Student: Which surface of the target does this nanobody cover? The target is a sigma 54 modulation/S30EA-like ribosomal protein from Comamonadaceae.

Target sequence: MQVQVQTDDHIQGGESLIQWAQQEATTKLARFRDYLTRVEIFFSDTNAGKGGANDKRCVIEARPANHQPLSAQADASKVADAFAAALEKIMRVVGDDQERHRAKQGHETIRTPDGRVPGR

Starting nanobody: QVQLQESGGGLVQPGGSLRLSCAASGFTLNFNLMSWVRQAPGEGREWVSSISVIRDRPYYADSVKGRFTIARDNVKNTLYLLMDSLKSDDTAVYYCARQNEDNPDEESWGQGTQVTVSS

Here is the predicted structure of the unmutated complex.
Amino acid sequence: MQVQVQTDDHIQGGESLIQWAQQEATTKLARFRDYLTRVEIFFSDTNAGKGGANDKRCVIEARPANHQPLSAQADASKVADAFAAALEKIMRVVGDDQERHRAKQGHETIRTPDGRVPGR
Amino acid sequence: QVQLQESGGGLVQPGGSLRLSCAASGFTLNFNLMSWVRQAPGEGREWVSSISVIRDRPYYADSVKGRFTIARDNVKNTLYLLMDSLKSDDTAVYYCARQNEDNPDEESWGQGTQVTVSS
């Protein structure tokens, strides 16, 4: 499972933010190590550095080996808070995805056109 | 508010090519995981391709890898699926989907565009 972290030009924290987020995501997602091939994390400033409430965004994208990629995101006033919220969401999304594919036959998606996901 | 409109489907012979378009409104394609999903008659939905939020990295199902190309134009706010070397097994309704909300696997789908590969 590869973990990559990137930021836009307006996010402060540099290498220490990148290394911290890589380590945290690797630890928290370790139980999905054999399910996910790649995790990508992106920090951005939704106001391009102009400020405002909840202007830090974290997007986490997780790639299962044989299924569509999954994503979750969160906004907060601090990058660490946005990351923690997005990480909690992606853990739930990946767990639910793993359970759905175990409970259904081998198609990559089990949703209907109205966007509803059948139960397991 | 959020709307996705697919177009570019049609009838094509085996070996032919089509370009599907998905015009998005009410949100921007950047920062959203975008996917193409298809459904053949009498079958469940099949994931076809996705384009990463991050650096526009493409992902493909094994059944279409090497034949299909996903692309995103953030200026036009439009997602594309370029389909080459089409086969009868590609006959389906093709849907464009957004998947990065708090419930990312369900929330925004287009109406679909029919692709029929027949001779």

Tutor: It covers a set of strands bearing Glu40, Phe42, Glu61, Ser71 and Gln73, a loop containing Gln68 and Pro69, and part of a helix around Lys89. Numbering is sequential along each chain and follows no antibody scheme. All structures and outcomes here come from comparing computed models of the interface, and none is measured.

Student: What happens on changing the binder's tyrosine 59 to lysine, in CDR2?

Tutor: That is predicted to weaken binding, so the starting design remains the incumbent, the best so far. Tyr59 hydrogen-bonds to target Glu61 and rests against target Arg63 and Pro69. The lysine design cannot be placed reliably, so its contacts are unknown.

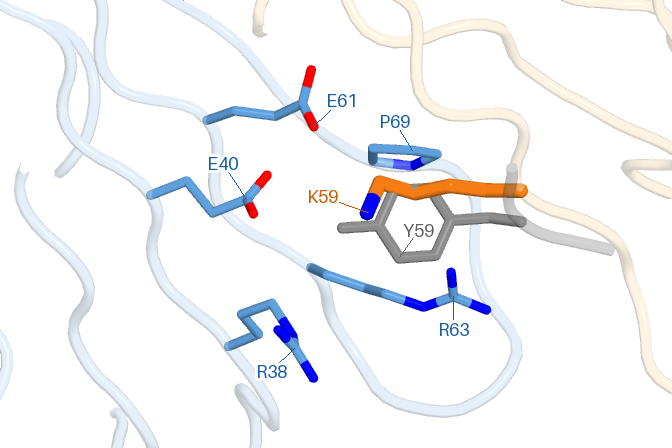
Tyrosine 59 (gray) to lysine (orange), with target Glu40, Glu61, Arg63 and Pro69 in blue. Only one of the repeated predictions is pictured each time, with dashes for its possible hydrogen bonds; some don't hold up in repeat predictions, and the text doesn't count them.

Student: How about leucine 33 to phenylalanine in CDR1, with asparagine 100 to leucine in CDR3?

Tutor: Predicted binding is about the same, and the incumbent stays. Phe33 still meets target Pro69 and Ser71, trading Leu70 for Glu61. Asn100 has no steady partner, and Leu100 only grazes target Ser71. The binder shifts, losing some packing elsewhere.

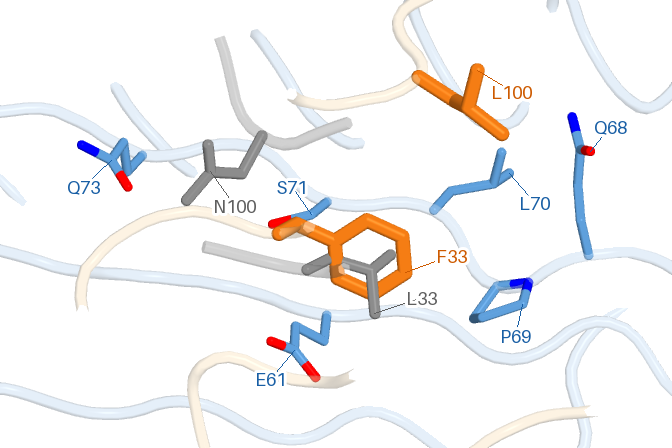
Leucine 33 to phenylalanine and asparagine 100 to leucine, with target Glu61, Pro69 and Ser71.

Student: And phenylalanine 31 to aspartate in CDR1, with aspartate 102 to glutamine in CDR3?

Tutor: The pair is predicted to strengthen binding, and this design becomes the incumbent. Where Phe31 hardly reaches target Gln73, Asp31 forms a salt bridge with target Arg57. Gln102 replaces a salt bridge to target Lys89 with hydrogen bonding and leans on target Gln73. The binder also shifts, bringing its Glu101 against target Ser71. Neither mutation can be credited alone.

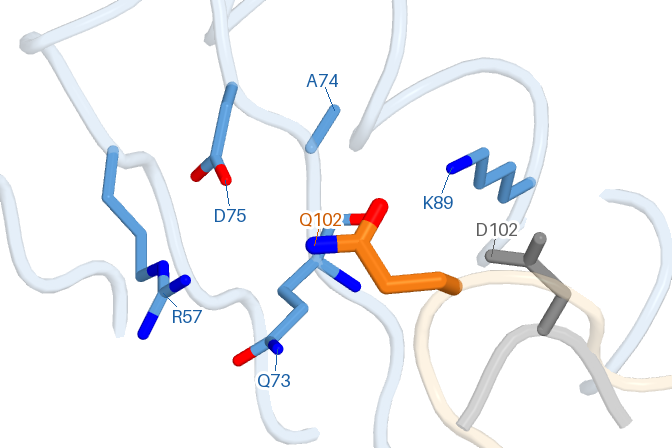
Aspartate 102 to glutamine, with target Gln73 and Lys89.

Student: What about the binder's arginine 57 to tyrosine in CDR2, with glutamine 102 to tyrosine?

Tutor: Together they are predicted to weaken binding, so neither is kept. Tyr102 hydrogen-bonds to target Arg57, Gln73 and Asp75, but binder position 57 loses its salt bridge with target Glu40 and finds no steady replacement. That loss may outweigh the new bonds, though the effects are not separated.

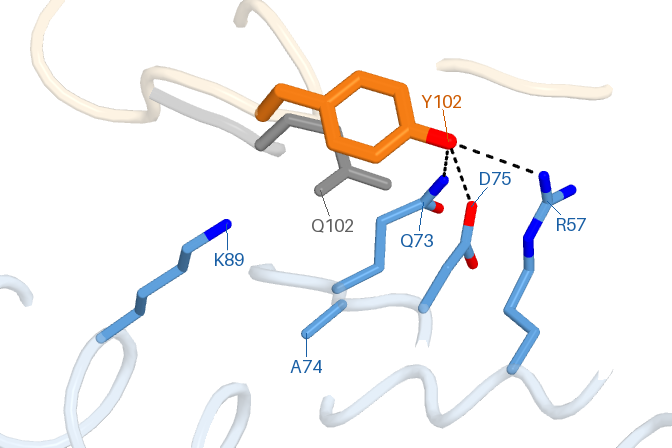
Glutamine 102 to tyrosine, with target Arg57, Gln73 and Asp75.

Student: What does leucine 33 to glutamine do?

Tutor: It is predicted to strengthen binding and joins the incumbent. Leucine lies against target Pro69, Leu70 and Ser71. Glutamine keeps the Pro69 contact and hydrogen-bonds to that residue's backbone, plausibly satisfying a polar group that leucine can only cover.

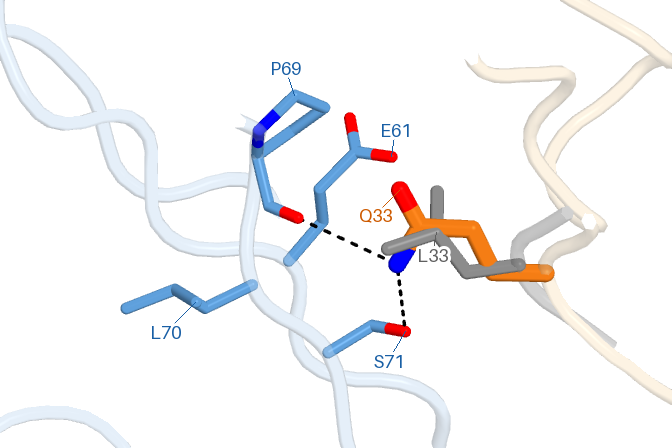
Leucine 33 to glutamine, with target Pro69, Leu70 and Ser71.

Student: How does tyrosine 59 to lysine fare on this incumbent?

Tutor: Here it is predicted to weaken binding greatly and is dropped. Lysine forms salt bridges with target Glu40 and Glu61, but sits near the positive target Arg63, and the binder shifts. The new charge pairs apparently cannot make up for that repulsion and the missing ring.

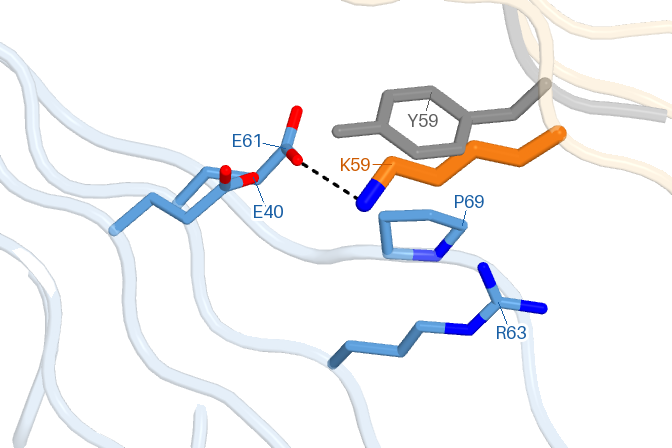
Tyrosine 59 to lysine, with target Glu40, Glu61 and Arg63.

Student: And serine 35 to tyrosine, in CDR1?

Tutor: Binding is predicted to weaken, so serine stays. Its hydrogen bond to target Gln68 gives way to a glancing contact, and binder Ser50 comes off target Pro69. The ring is probably too bulky here.

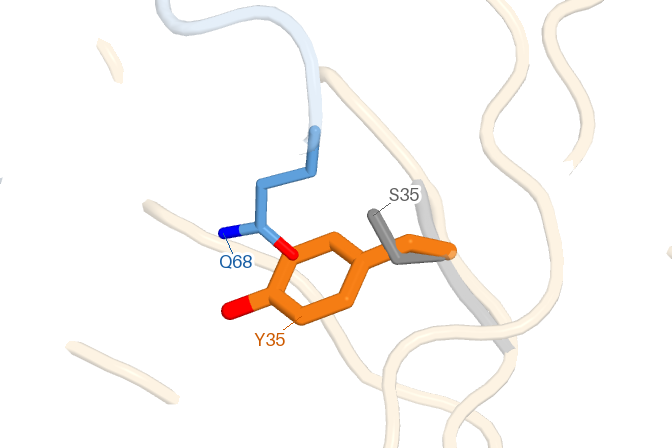
Serine 35 to tyrosine, with target Gln68.

Student: What about serine 50 to glycine, in CDR2?

Tutor: This mutation is predicted to weaken binding sharply and is not kept. Glycine has no side chain to rest on target Pro69, the binder moves, and its Ser35 loses the bond to target Gln68. Small as it is, Ser50 seems to help seat the target loop.

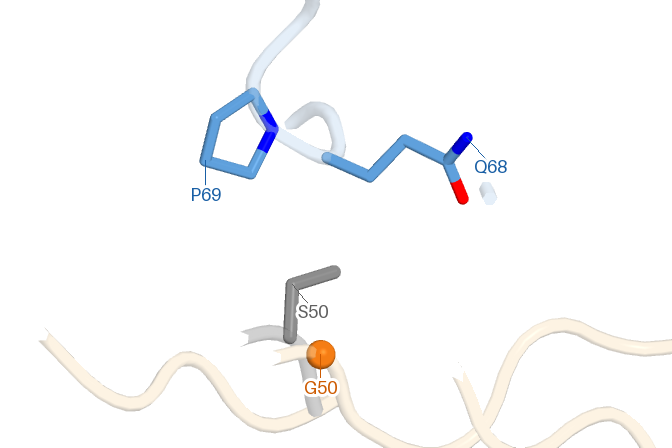
Serine 50 to glycine, with target Gln68 and Pro69.

Student: And arginine 55 to threonine, also in CDR2?

Tutor: Predicted binding is essentially unchanged, and the incumbent stands. Arginine lies against target Phe42, whereas threonine only brushes target Gln6 and Glu40. The binder resettles, with its Gln33 bonding to target Glu61 instead of the Pro69 backbone, which may compensate.

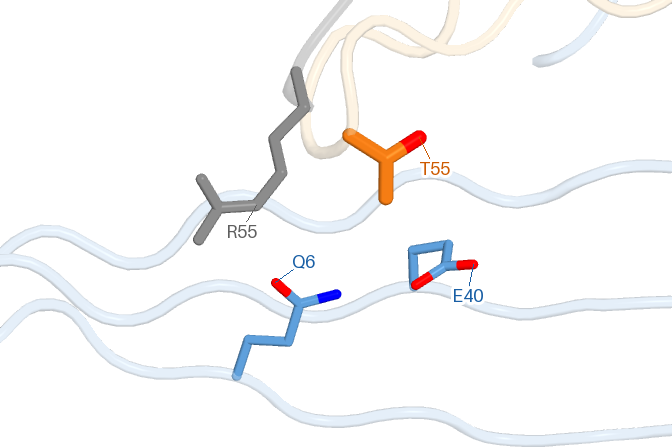
Arginine 55 to threonine, with the old binder laid onto the new pose, beside target Gln6 and Glu40.

Student: What comes of serine 52 to isoleucine, in the same loop?

Tutor: It is predicted to strengthen binding, giving a new incumbent. A hydrogen bond to target Glu61 is exchanged for packing against Glu61 and Ser71. Binder Gln33 and Gln99 gain hydrogen bonds to target Gln68, and binder Gln102 to target Gln73, although binder Val53 and Ile54 lose packing. The larger side chain may fill the space better and settle its polar neighbours.

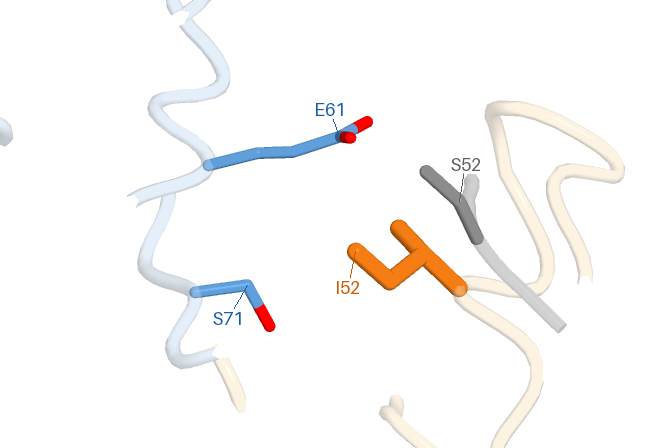
Serine 52 to isoleucine, with target Glu61 and Ser71.

Student: How about tyrosine 59 to valine?

Tutor: That is predicted to weaken binding by a wide margin, so tyrosine stays. Valine touches target Pro69 but loses the Glu61 hydrogen bond and the Arg63 packing, and the binder shifts. As with lysine, the result suggests that this site suits a ring tipped with a hydroxyl.

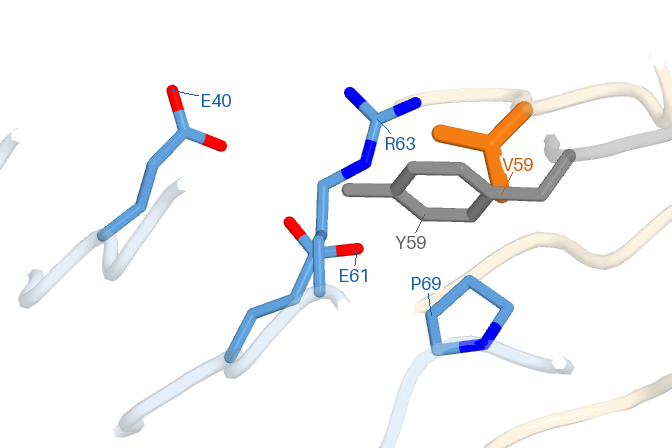
Tyrosine 59 to valine, with target Glu61, Arg63 and Pro69.

Student: And glutamine 102 to phenylalanine?

Tutor: Predicted binding holds roughly level, and glutamine is retained. Phenylalanine gives up the hydrogen bond to target Gln73 but lies across Gln73, Ala74 and Asp75, while the backbone bond to target Lys89 persists. It looks like an even trade.

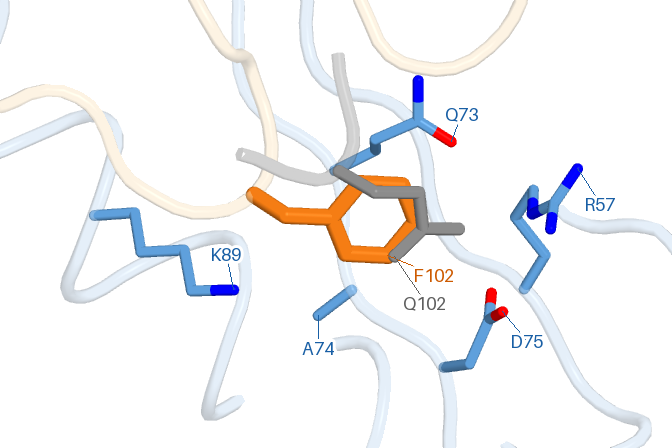
Glutamine 102 to phenylalanine, with target Gln73, Ala74, Asp75 and Lys89.

Student: What about arginine 55 to glycine with glutamine 102 to asparagine?

Tutor: The combination is predicted to weaken binding severely and is set aside. In the incumbent, Arg55 rests on target Phe42 and now forms a salt bridge with target Glu61, while Gln102 bonds to target Gln73 and Lys89. The new design's placement is too uncertain to show what survives or which mutation matters.

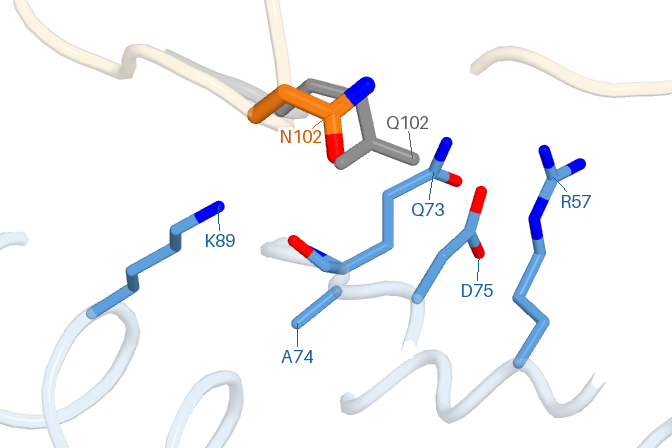
Glutamine 102 to asparagine, with target Gln73 and Lys89.

Student: And arginine 55 to phenylalanine alone?

Tutor: It is predicted to weaken binding greatly, so arginine stays. The ring contacts target Glu40, Phe42 and Glu61, but the salt bridge goes, as do CDR3 hydrogen bonds to target Gln73. A nonpolar ring probably suits these acids poorly. Threonine's tolerance differs in context: it is small and polar, and the arginine it replaces lacks that bridge.

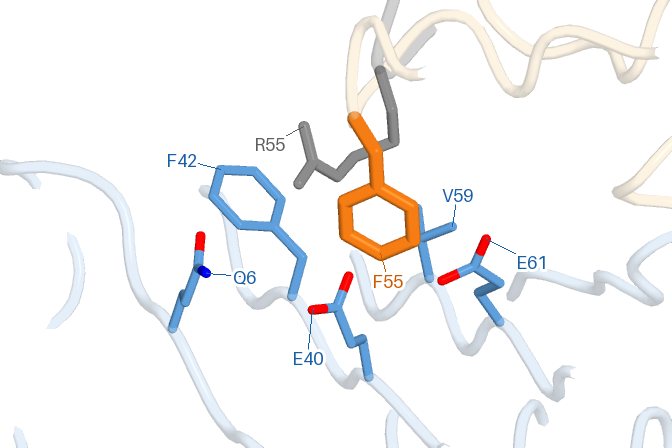
Arginine 55 to phenylalanine, with target Glu40, Phe42 and Glu61.

Student: What follows from aspartate 31 to alanine with glutamine 33 to threonine?

Tutor: Binding is predicted to weaken steeply, and the incumbent holds. Ala31 cannot pair with target Arg57. Thr33 merely skims target Ser71, whereas glutamine bonds to Gln68, Ser71 and the Pro69 backbone. Binder Ser35 and Gln99 also lose their bonds to target Gln68. Either mutation could contribute.

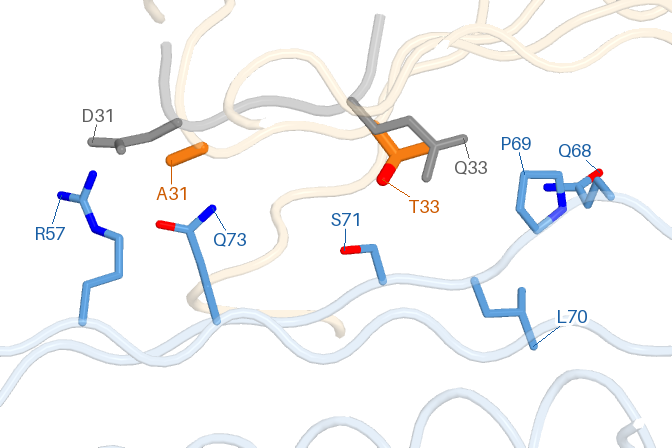
Aspartate 31 to alanine and glutamine 33 to threonine, with target Arg57, Gln68 and Ser71.

Student: How about the binder's arginine 57 to tryptophan?

Tutor: This is predicted to weaken binding and is not carried forward. Salt bridges with target Glu40 and Glu61 are replaced by packing against Glu40, suggesting that positive charge matters more than bulk here.

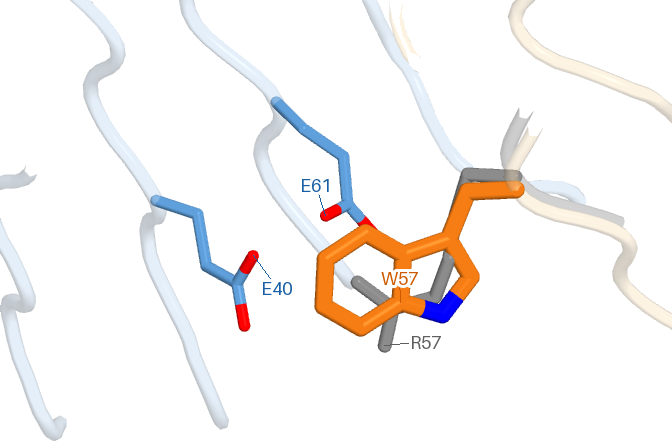
Binder arginine 57 to tryptophan, with target Glu40 and Glu61.

Student: And glutamine 33 to methionine, with glutamate 101 to methionine in CDR3?

Tutor: They are predicted to weaken binding heavily, so both are dropped. Met33 touches target Pro69 without glutamine's hydrogen bonds. Met101 keeps the packing along target Ser71 to Gln73 and the backbone pairing with Gln73, but loses glutamate's side-chain bonds. Similar length seems a poor substitute for polar tips, though each mutation's share is unknown.

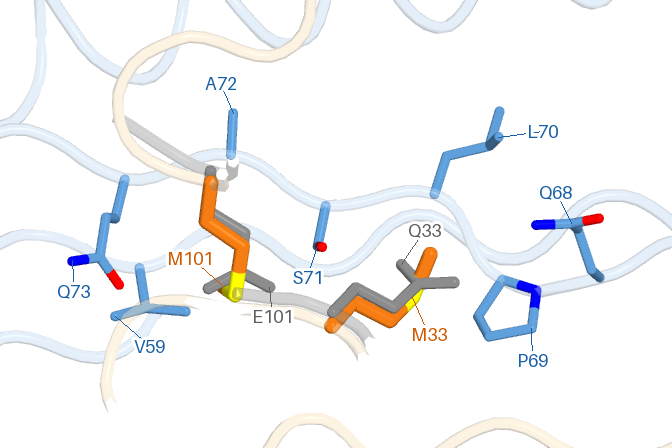
Glutamine 33 to methionine and glutamate 101 to methionine, with target Gln68, Pro69, Ser71 and Gln73.

Student: What does glutamine 33 to alanine do by itself?

Tutor: It is predicted to weaken binding greatly, and glutamine stays. Alanine scarcely reaches target Ser71 and makes none of glutamine's hydrogen bonds, and binder Gln99 loses its bond to target Gln68. This isolates position 33 as important in its own right.

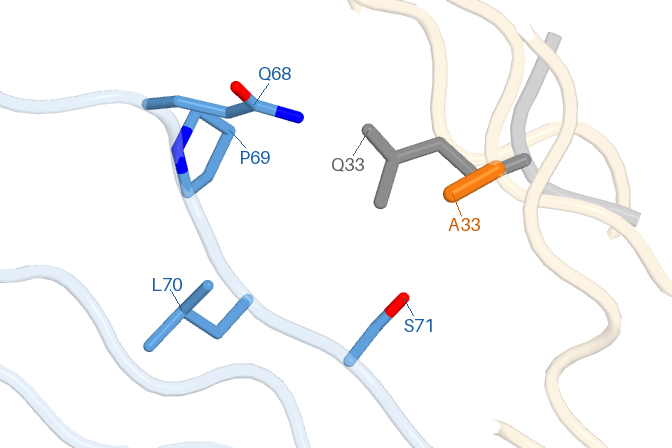
Glutamine 33 to alanine, with target Gln68, Pro69 and Ser71.

Student: And glutamine 33 to isoleucine?

Tutor: That is predicted to weaken binding, leaving the incumbent in place. Isoleucine sits against target Pro69, but glutamine's bonds vanish, along with those from binder Ser35 and Gln99 to target Gln68. Packing alone apparently cannot replace this network.

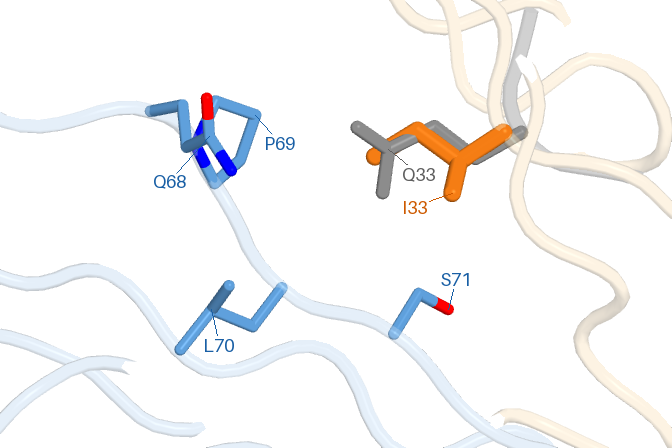
Glutamine 33 to isoleucine, with target Gln68, Pro69 and Ser71.

Student: Which design is best overall?

Tutor: The incumbent carrying phenylalanine 31 to aspartate, leucine 33 to glutamine, serine 52 to isoleucine and aspartate 102 to glutamine. Together these are predicted to strengthen binding greatly over the start, with a confidently modelled interface.

Its sequence: QVQLQESGGGLVQPGGSLRLSCAASGFTLNDNQMSWVRQAPGEGREWVSSIIVIRDRPYYADSVKGRFTIARDNVKNTLYLLMDSLKSDDTAVYYCARQNEQNPDEESWGQGTQVTVSS

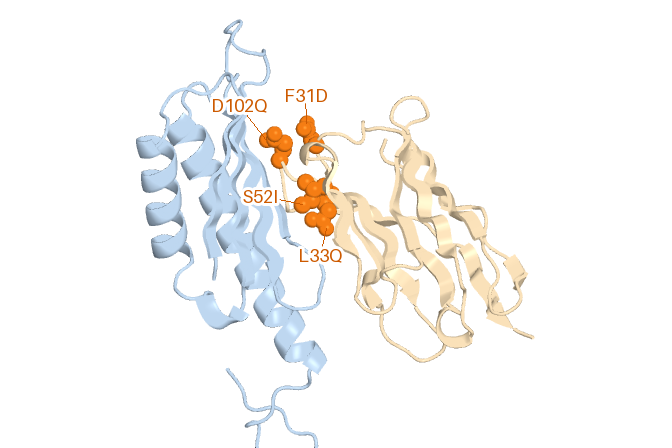
The whole final complex, with the target pale blue, the binder pale orange and the side chains that differ from the start as orange spheres.

Student: So what does this target want from a binder?

Tutor: Around target Gln68 and Pro69, the predictions favor a hydrogen-bonding glutamine at binder position 33, supported by small serines at 35 and 50. Around target Glu40 and Glu61, they favor Tyr59, arginine at 57, isoleucine packing at 52 and, with that isoleucine present, arginine at 55. Binder Asp31 and Glu101 make polar contacts with the strands, though neither is varied alone, and position 102 accepts glutamine or phenylalanine.

They disfavor short or nonpolar replacements for Gln33, a bulky ring at 35, glycine at 50, aromatic rings in place of the two arginines, and lysine or valine at 59, even when new salt bridges appear.